Heavy- and light-chain mutations in an antibody Fv against a GrpB family protein

The target is a GrpB family protein from Bacillota, possibly one domain of it.

Target sequence: MHTKHIEIENYDPKWLFNFNKIKNILVAKLDGFVLDIEHVGSTAVVGLCAKPILDIDVVIKDYSNFDLIKRKLSKLGYTCEGDLGIPDRFAFCYDESKSKLFRHHLYVCPVFF

Starting antibody, heavy-chain and light-chain variable domains: VH: EVQLQESGPSLVKPSQTLSLTCSVTGDSITRGGFSWIRKFPGNKLEYMGYIGRLGETLYHPSLKSRISITRDTSKNQHYLQLSSVTTEDTATYYCANRGFRYWGEGTLVTVSA VL: DIVLTQSPATLSVTPGDSVSLSCRASQSIGSILHWYQQKSHESPRLLIKYASTLLSGIPSRFSGSGSGTDFTLSINSVETEDFGMYFCQQVYTADPTFGGGTKLEIK

Folding the sequences together gives this model.
Amino acid sequence: MHTKHIEIENYDPKWLFNFNKIKNILVAKLDGFVLDIEHVGSTAVVGLCAKPILDIDVVIKDYSNFDLIKRKLSKLGYTCEGDLGIPDRFAFCYDESKSKLFRHHLYVCPVFF
Amino acid sequence: EVQLQESGPSLVKPSQTLSLTCSVTGDSITRGGFSWIRKFPGNKLEYMGYIGRLGETLYHPSLKSRISITRDTSKNQHYLQLSSVTTEDTATYYCANRGFRYWGEGTLVTVSA
Amino acid sequence: DIVLTQSPATLSVTPGDSVSLSCRASQSIGSILHWYQQKSHESPRLLIKYASTLLSGIPSRFSGSGSGTDFTLSINSVETEDFGMYFCQQVYTADPTFGGGTKLEIK
């Protein structure tokens, strides 16, 4: 049974391409409420073998607009999984069976910590 | 290895605009945005502001009317402009990454008639 | 603004002495406090994050403690390379501030 296992792959330049697609969608939806959207983790390191799952950080000033950010992300199909904490970050999930986006983990975190 | 280097004039006259460049080099750990910090005579450090990779900025409130931080992503450079300077702006100016782990060497700017 | 008050302003010691440097915040900042060293003619060097987490490559003679408003940087058996300025920094808010510094100098 192979459908539930994600294997490590050689670095794929399309990981950067797919990150940029997701970044553009997030920037458009979150315009004015984020300071940065970062590609992190192993898929962000050129030439490094990794599971083909992108890790994406949405960098915010602080949590003052977090409820609005959660609502905007919910319009894209994301649901918040984590608790608010300092310096913690919040993880978001989505229904992978319905998504047209490359597989990724999404996090929201403050700019300093 | 990430390296940061500040450059610009060492002497600026009162009422002029101070303009500095931060040049960033490195192949593996430049993530997120960058900050400008200055150190006054007498060893007082002051956080000035931040720019993210999306171009979004966050400025110290006391400087907000006089500061502009910009970037040129094709040159991998960040720029500080501080308008209407006085002798009180005499300081060593540093750029640093978001996590404050990597700092430039600093550049002394003297504001004098 | 959150004010960080460092004491003493100057600390004169002989190599081999153990020392403690204080940083006090004007309000609770949890453990969201960092420590830097800055030697003459050098840029600041990050030593400790989150009050107590020692960065990779920093000698184990450095340690940090505290939470809330009172924080301490300790150096066990000061070495000649340790002389210089030490700053605390809060990043609890989106407006980071620094303490006034402690000068560690040779007696």

Every structure and every statement about binding here was computed from predicted models; nothing was measured. Residues are numbered sequentially along each chain shown, so antibody numbers can differ from standard schemes.

Step 1 combined heavy-chain Gly32Val + Tyr50Asp + Arg98Phe, one mutation in each heavy-chain binding loop. The starting antibody had no reliably predicted placement on the target, so the old residues could not be assigned contacts. The triple mutant was expected to reduce affinity, and the starting design remained the incumbent. The mutant's placement was equally unreliable, so contacts cannot explain the result.

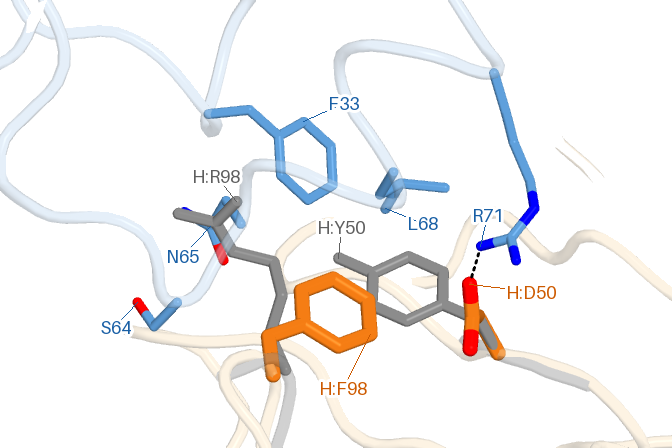
Close-up of heavy-chain Arg98Phe and Tyr50Asp, old side chains gray, new ones orange and target residues Phe33, Ser64, Asn65, Leu68 and Arg71 blue, with the old binder laid onto the new pose. Throughout, dashed lines are the polar contacts of just the one model drawn; the text goes by what most predictions agree on, which may be fewer bonds.

Step 2 returned to the starting design and tried heavy-chain Gly52Asp + Leu58Ala, both in the second binding loop, with light-chain Tyr50Leu, in that chain's second loop. Again, no contacts could be trusted for the original residues. The prediction was a reduction in affinity, so the incumbent stayed. With no dependable placement after the change either, the cause remains open.

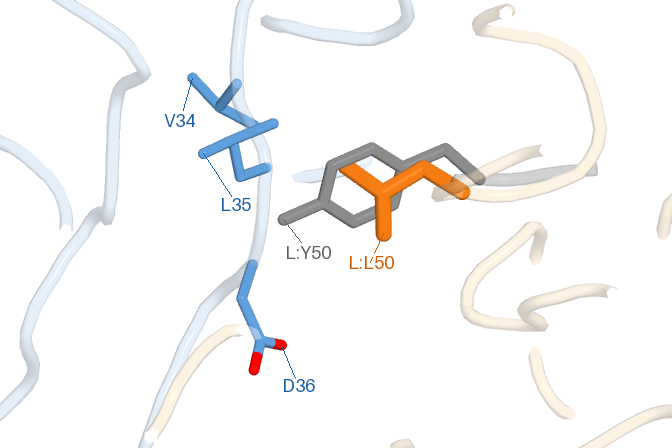
Close-up of light-chain Tyr50Leu, with the old binder laid onto the new pose and target residues Val34, Leu35 and Asp36 drawn.

Step 3 paired heavy-chain Arg31Leu, in the first loop, with heavy-chain Gly52Ser, in the second. What Arg31 and Gly52 had touched was still unknown. This pair was expected to enhance affinity greatly and became the incumbent. Ser52's side chain now hydrogen-bonded to the backbone of target Leu35 and lay against target Asp36, while Leu31 held no lasting contact. A small polar side chain probably suits position 52, although the pair was not tested separately here.

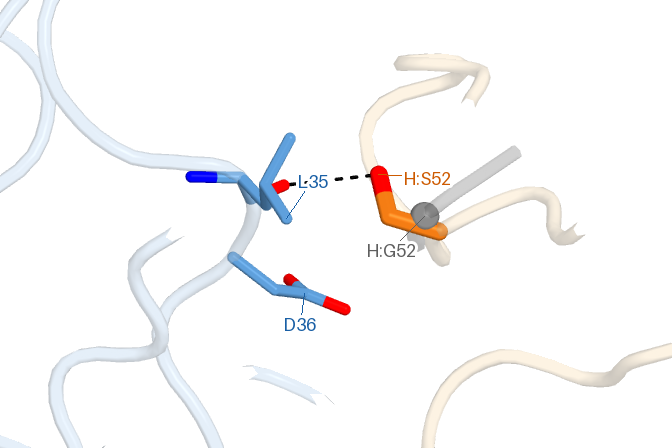
Close-up of heavy-chain Gly52Ser, with target residues Leu35 and Asp36 drawn.

Step 4 tested heavy-chain Ser52Thr + Arg98Asp. In the incumbent, Ser52 made the contacts just described. Arg98, in the third loop, formed salt bridges with target Glu38 and Asp57, packed against Glu38, Val59 and Val111, and hydrogen-bonded to the backbone of Pro110 and Val111. A large reduction in affinity was expected, and the incumbent was kept. The mutant lost its dependable placement altogether. Replacing a positive charge with a negative one opposite two acidic residues is a likely contributor, but the effect of Ser52Thr cannot be separated from it.

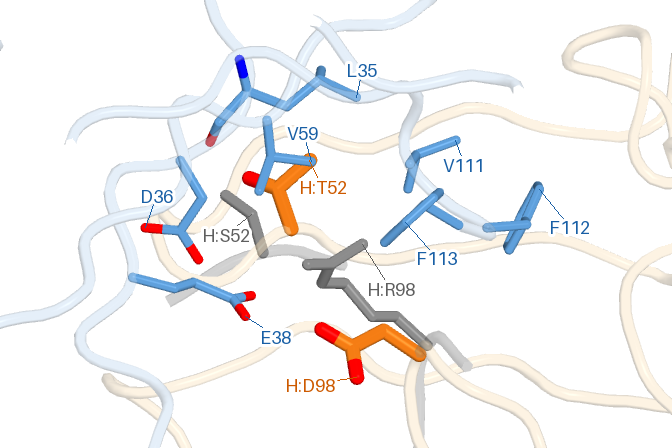
Close-up of heavy-chain Arg98Asp and Ser52Thr, with the variant laid onto the earlier design's pose and target residues Leu35, Asp36, Glu38, Val59, Val111, Phe112 and Phe113 drawn.

Step 5 made one mutation, heavy-chain Arg53Ser, next to Ser52. Arg53 had offered only a hydrogen bond from its backbone to target Asp36. Affinity was expected to be greatly enhanced by the change, which was carried forward in the new incumbent. Ser53 kept the backbone bond and added side-chain hydrogen bonds to target Lys23 and Asp36. A short, neutral, polar side chain appears to fit well near this pair of opposite charges.

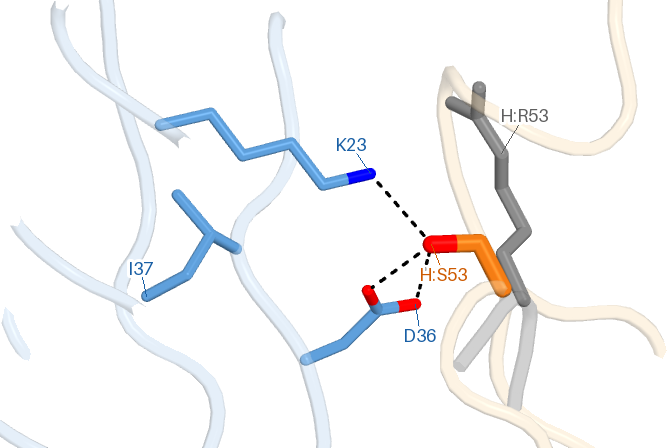
Close-up of heavy-chain Arg53Ser, with target residues Lys23, Asp36 and Ile37 drawn.

Step 6 moved to the light chain with Ser31Asn, in its first loop. Ser31 had made no lasting contact with the target. Affinity was expected to be essentially unchanged, and the incumbent stayed. Asn31 only grazed target Ile86, which fits a position at the margin of the interface.

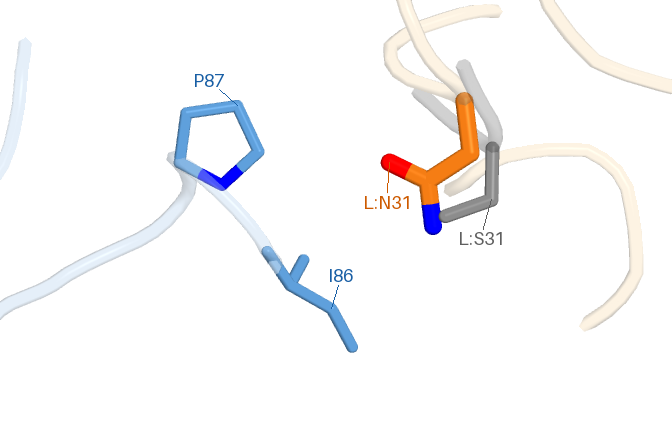
Close-up of light-chain Ser31Asn, with target residues Ile86 and Pro87 drawn.

Step 7 joined heavy-chain Leu31Phe + Leu58Gly with light-chain Tyr50Leu. Leu31 had packed against target His39, Leu58 against Leu35 and Lys61, and light-chain Tyr50 against Pro87, Asp88 and Phe113. Together the mutations were expected to reduce affinity, leaving the incumbent in place. Phe31 and Gly58 held no lasting contacts, and heavy-chain Gly33 lost its backbone hydrogen bond to Glu38. Light-chain Leu50 still packed against Asp88 and Phe113, while neighboring light-chain residues gained two contacts: His34 with the backbone of Phe112 and Lys49 with Asp88. Glycine's lack of a side chain may have cost nonpolar contact at position 58, but the three effects remain mixed.

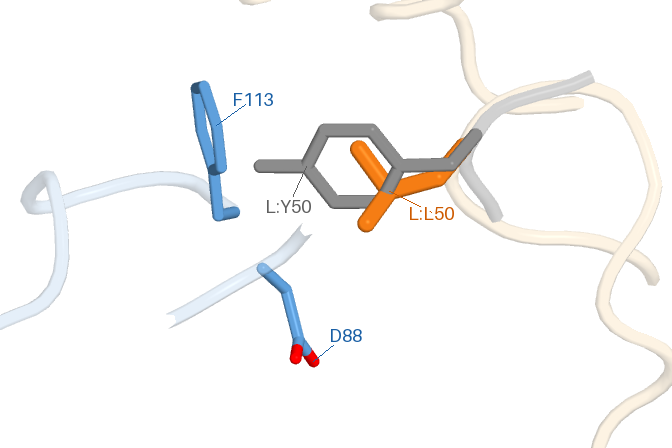
Close-up of light-chain Tyr50Leu, with the old binder laid onto the new pose and target residues Asp88 and Phe113 drawn.

Step 8 tested heavy-chain Arg98Asp alone. Arg98 still bridged to Glu38 and Asp57, packed against Glu38, Val59 and Val111, and hydrogen-bonded to the backbone of Val111. This single mutation was expected to reduce affinity greatly, so Arg98 was retained. Asp98 sat close to Glu38, negative beside negative, and all of the arginine's listed contacts vanished. So did the Gly33 bond to Glu38 and light-chain Tyr50's packing on Asp88. Charge repulsion is the likely reason.

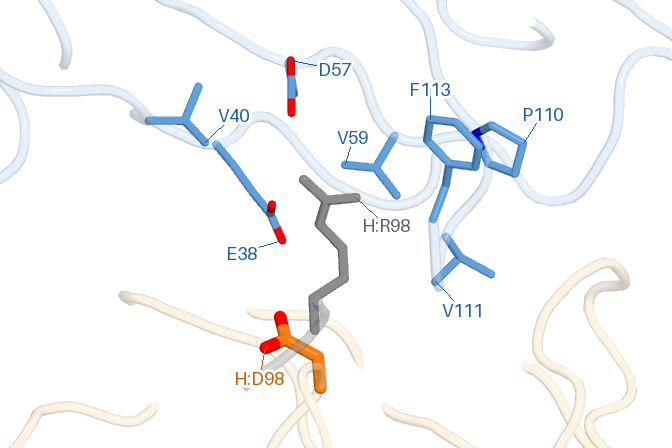
Close-up of heavy-chain Arg98Asp, with target residues Glu38, Val40, Asp57, Val59, Pro110, Val111 and Phe113 drawn.

Step 9 was heavy-chain Gly33Pro, in the first loop. Gly33 had hydrogen-bonded through its backbone to target Glu38. The substitution was expected to bring a large reduction in affinity, and the incumbent held. Pro33 packed against Glu38 but lost that bond. Proline's backbone is more restricted in its hydrogen bonding than glycine's, which probably explains the loss.

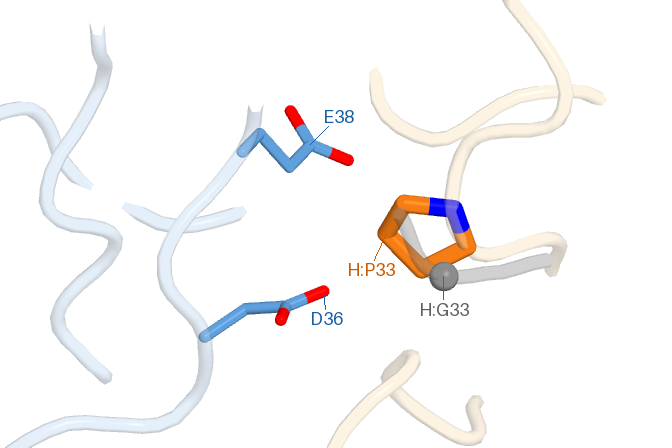
Close-up of heavy-chain Gly33Pro, with target residues Asp36 and Glu38 drawn.

Step 10 examined heavy-chain Ser52Asp alone. Ser52 had hydrogen-bonded to the backbone of Leu35 and packed against Asp36. Aspartate was expected to reduce affinity greatly; serine stayed in the incumbent. The mutant had no trustworthy placement, so its contacts cannot be read. Putting a negative charge where serine had lain against target Asp36 is a plausible cause.

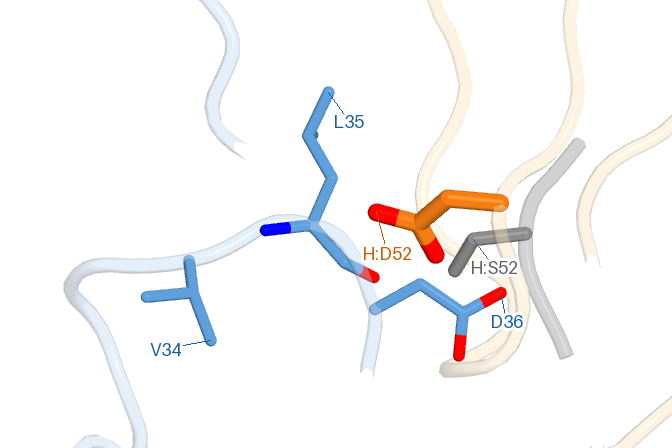
Close-up of heavy-chain Ser52Asp, with the variant laid onto the earlier design's pose and target residues Val34, Leu35 and Asp36 drawn.

Step 11 combined heavy-chain Leu58Gln + Gly99Tyr. Leu58 had packed against Leu35 and Lys61, whereas Gly99, in the third loop, had only brushed Phe113. The pair was expected to reduce affinity, and the incumbent was unchanged. Tyr99 packed against Val40 and Phe113 and hydrogen-bonded to Asp57, and Leu31 gained contacts with Leu16, Phe19 and His39. Gln58, however, made only faint contacts, and light-chain Tyr50 lost its packing on Asp88. Polar glutamine may suit the Leu35 surface less well than leucine, though the pair was not separated.

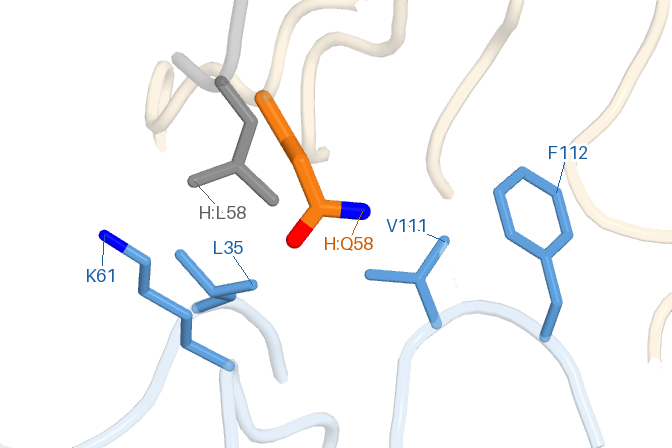
Close-up of heavy-chain Leu58Gln, with target residues Leu35, Lys61, Val111 and Phe112 drawn.

Step 12 brought together heavy-chain Thr30Ile + Leu58Val and light-chain Tyr50Ala. Thr30 had skimmed Phe19; Leu58 had packed against Leu35 and Lys61, and light-chain Tyr50 against Pro87, Asp88 and Phe113. No meaningful change in affinity was expected, so none of the three was carried forward. Val58 kept both of leucine's partners. Ile30 packed against Leu16 and formed a backbone hydrogen bond with Ala44. Light-chain Ala50 kept only Phe113, while light-chain Ile32 picked up Asp88. These gains and losses may have offset one another.

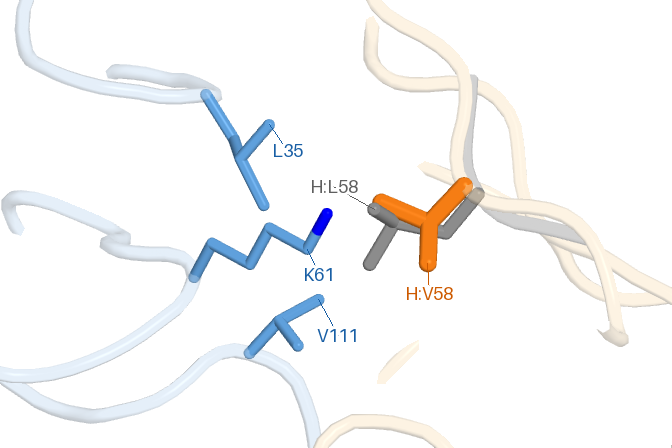
Close-up of heavy-chain Leu58Val, with target residues Leu35, Lys61 and Val111 drawn.

Step 13 paired heavy-chain Gly33Ala + Ser52Ala. Gly33 had its backbone bond to Glu38, and Ser52 its bond to the backbone of Leu35 and packing on Asp36. The double mutant was expected to reduce affinity greatly, and the incumbent remained. Ala33 merely skimmed Asp36 and Glu38, while Ala52 packed against Leu35. Nearby, Tyr50 gained a hydrogen bond to Asp36, Leu54 traded Val27 for Leu35, and Leu58 lost Leu35. Alanine cannot replace serine's side-chain hydrogen bond, a probable part of the cost, but the share of each mutation is unknown.

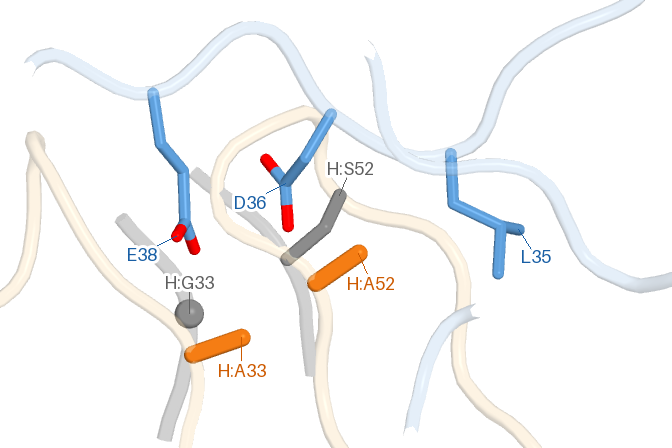
Close-up of heavy-chain Ser52Ala and Gly33Ala, with target residues Leu35, Asp36 and Glu38 drawn.

Step 14 introduced heavy-chain Thr30Tyr + Gly32His + Glu56Ile. Thr30 had skimmed Phe19, Gly32 had skimmed Asp36 and Glu38, and Glu56 had packed against Leu35. The trio was expected to enhance affinity and replaced the incumbent. His32 packed against Glu38 and hydrogen-bonded to the backbone of His39; Ile56 still packed against Leu35; Tyr30 just reached Asn20 and Lys23; and Leu31 gained Leu16. The new histidine contacts probably helped, but no single mutation can claim the gain.

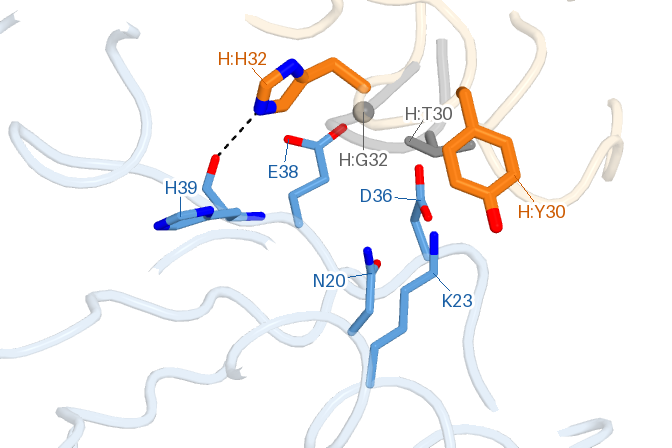
Close-up of heavy-chain Gly32His and Thr30Tyr, with target residues Asn20, Lys23, Asp36, Glu38 and His39 drawn.

Step 15 changed only heavy-chain Leu58Ile. Leu58 had packed against Leu35 and Lys61. Isoleucine was expected to reduce affinity, and the incumbent kept its leucine. Ile58 packed against the same two residues, so the listed contacts do not explain the difference.

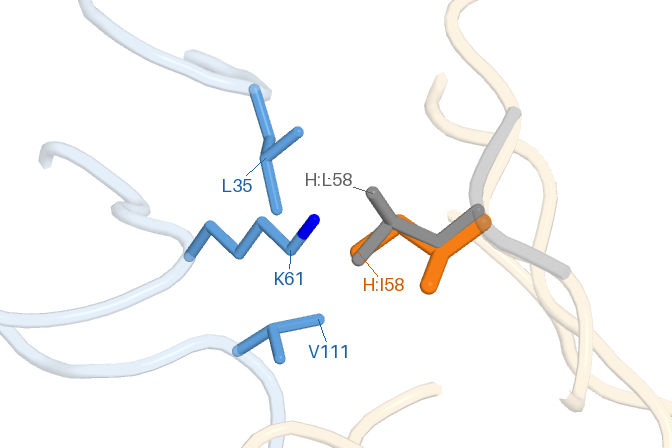
Close-up of heavy-chain Leu58Ile, with target residues Leu35, Lys61 and Val111 drawn.

Step 16 combined heavy-chain Leu58Ile + Arg98Asp with light-chain Lys49Arg. Leu58 and Arg98 had their familiar contacts, including the salt bridges to Glu38 and Asp57, while light-chain Lys49 had only grazed Phe113. A large reduction in affinity was expected, and the incumbent survived. Ile58 kept Leu35 but not Lys61, Asp98 again sat near Glu38, and Arg49 held nothing lasting. Contacts made by heavy-chain His32, Gly33 and Tyr50 were also lost, although light-chain Tyr50 gained a bond to the backbone of Phe113. Repulsion at position 98 is a likely contributor, given that Arg98Asp alone had a similarly large predicted effect.

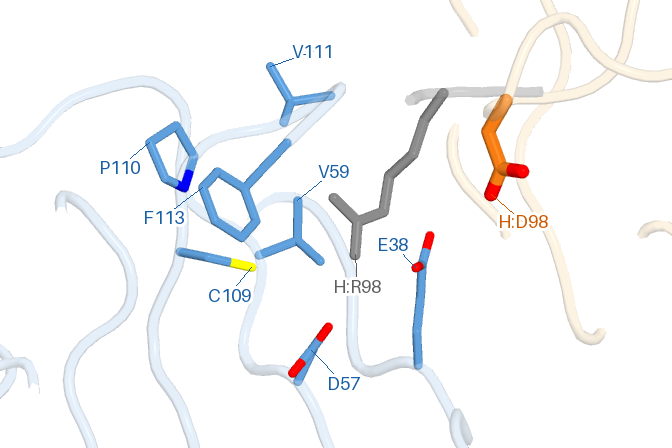
Close-up of heavy-chain Arg98Asp, with target residues Glu38, Asp57, Val59, Cys109, Pro110, Val111 and Phe113 drawn.

Step 17 tried heavy-chain Gly33Asn + Ser35Asn. Gly33 had its backbone bond to Glu38, and Ser35 had lightly touched Phe112. The pair was expected to reduce affinity and was not adopted. Asn33 hydrogen-bonded to Asp36 instead of Glu38, and Asn35 still only touched Phe112. His32 lost its contacts with Glu38 and His39, and Leu31 lost Leu16, while Ile29 gained Ala44. The new bond may not have compensated for those losses, though the two mutations cannot be judged apart.

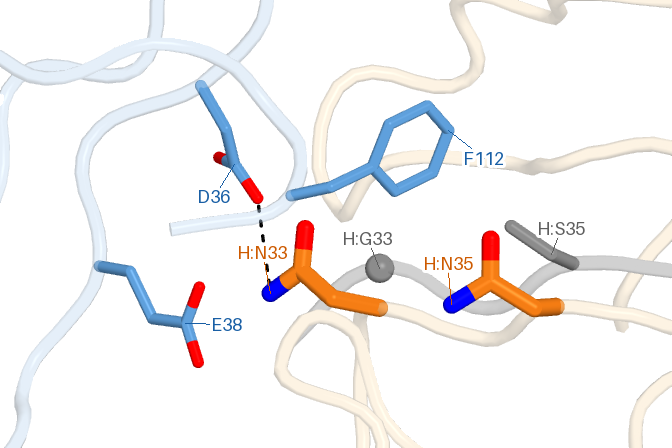
Close-up of heavy-chain Gly33Asn and Ser35Asn, with target residues Asp36, Glu38 and Phe112 drawn.

The best design overall was the one from step 14, carrying heavy-chain Thr30Tyr, Arg31Leu, Gly32His, Gly52Ser, Arg53Ser and Glu56Ile. Compared with the starting antibody, it was expected to enhance affinity greatly, and its placement on the target was predicted with confidence.

Best design, heavy-chain and light-chain variable domains: VH: EVQLQESGPSLVKPSQTLSLTCSVTGDSIYLHGFSWIRKFPGNKLEYMGYISSLGITLYHPSLKSRISITRDTSKNQHYLQLSSVTTEDTATYYCANRGFRYWGEGTLVTVSA VL: DIVLTQSPATLSVTPGDSVSLSCRASQSIGSILHWYQQKSHESPRLLIKYASTLLSGIPSRFSGSGSGTDFTLSINSVETEDFGMYFCQQVYTADPTFGGGTKLEIK

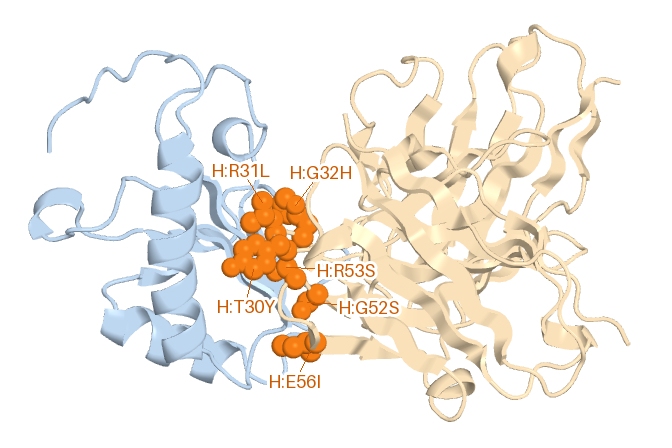
The whole final complex, with the target pale blue, the binder pale orange, and side chains that differ from the start shown as orange spheres.

The predictions favor a binder that meets this target's acidic patch with a positive charge and its exposed backbone with small polar groups. Heavy-chain Arg98 is the clearest case: it bridges Glu38 and Asp57, and aspartate there was predicted to be very costly, alone or in company. Heavy-chain position 52 favors serine. Aspartate alone was predicted to be very costly, and alanine and threonine also fared badly, though only alongside other mutations. At position 53, serine was strongly favored over arginine, with bonds to Lys23 and Asp36.

Heavy-chain position 33 favors glycine, whose backbone bonds to Glu38. Proline alone was strongly disfavored, while alanine and asparagine fared poorly in pairs. Beside it, His32 reaches Glu38 and His39, but its benefit was seen only together with Tyr30 and Ile56.

Around Leu35, the predictions favor nonpolar side chains, with heavy-chain Tyr50, Ile56 and Leu58 all packing there. Leucine at 58 was preferred to isoleucine in a direct test; valine was tolerated in a combination, and glycine and glutamine appeared only in combinations that fared worse. Phe112 is covered by heavy-chain Tyr47 and Phe100 and light-chain Val91 and Pro96, none of which was varied. Light-chain Tyr50 packs on Pro87, Asp88 and Phe113, yet alanine was tolerated there in a combination, so its importance is uncertain. Above all, the predictions advise against placing negative charge beside Asp36 or Glu38, and against giving up the Gly33 backbone bond.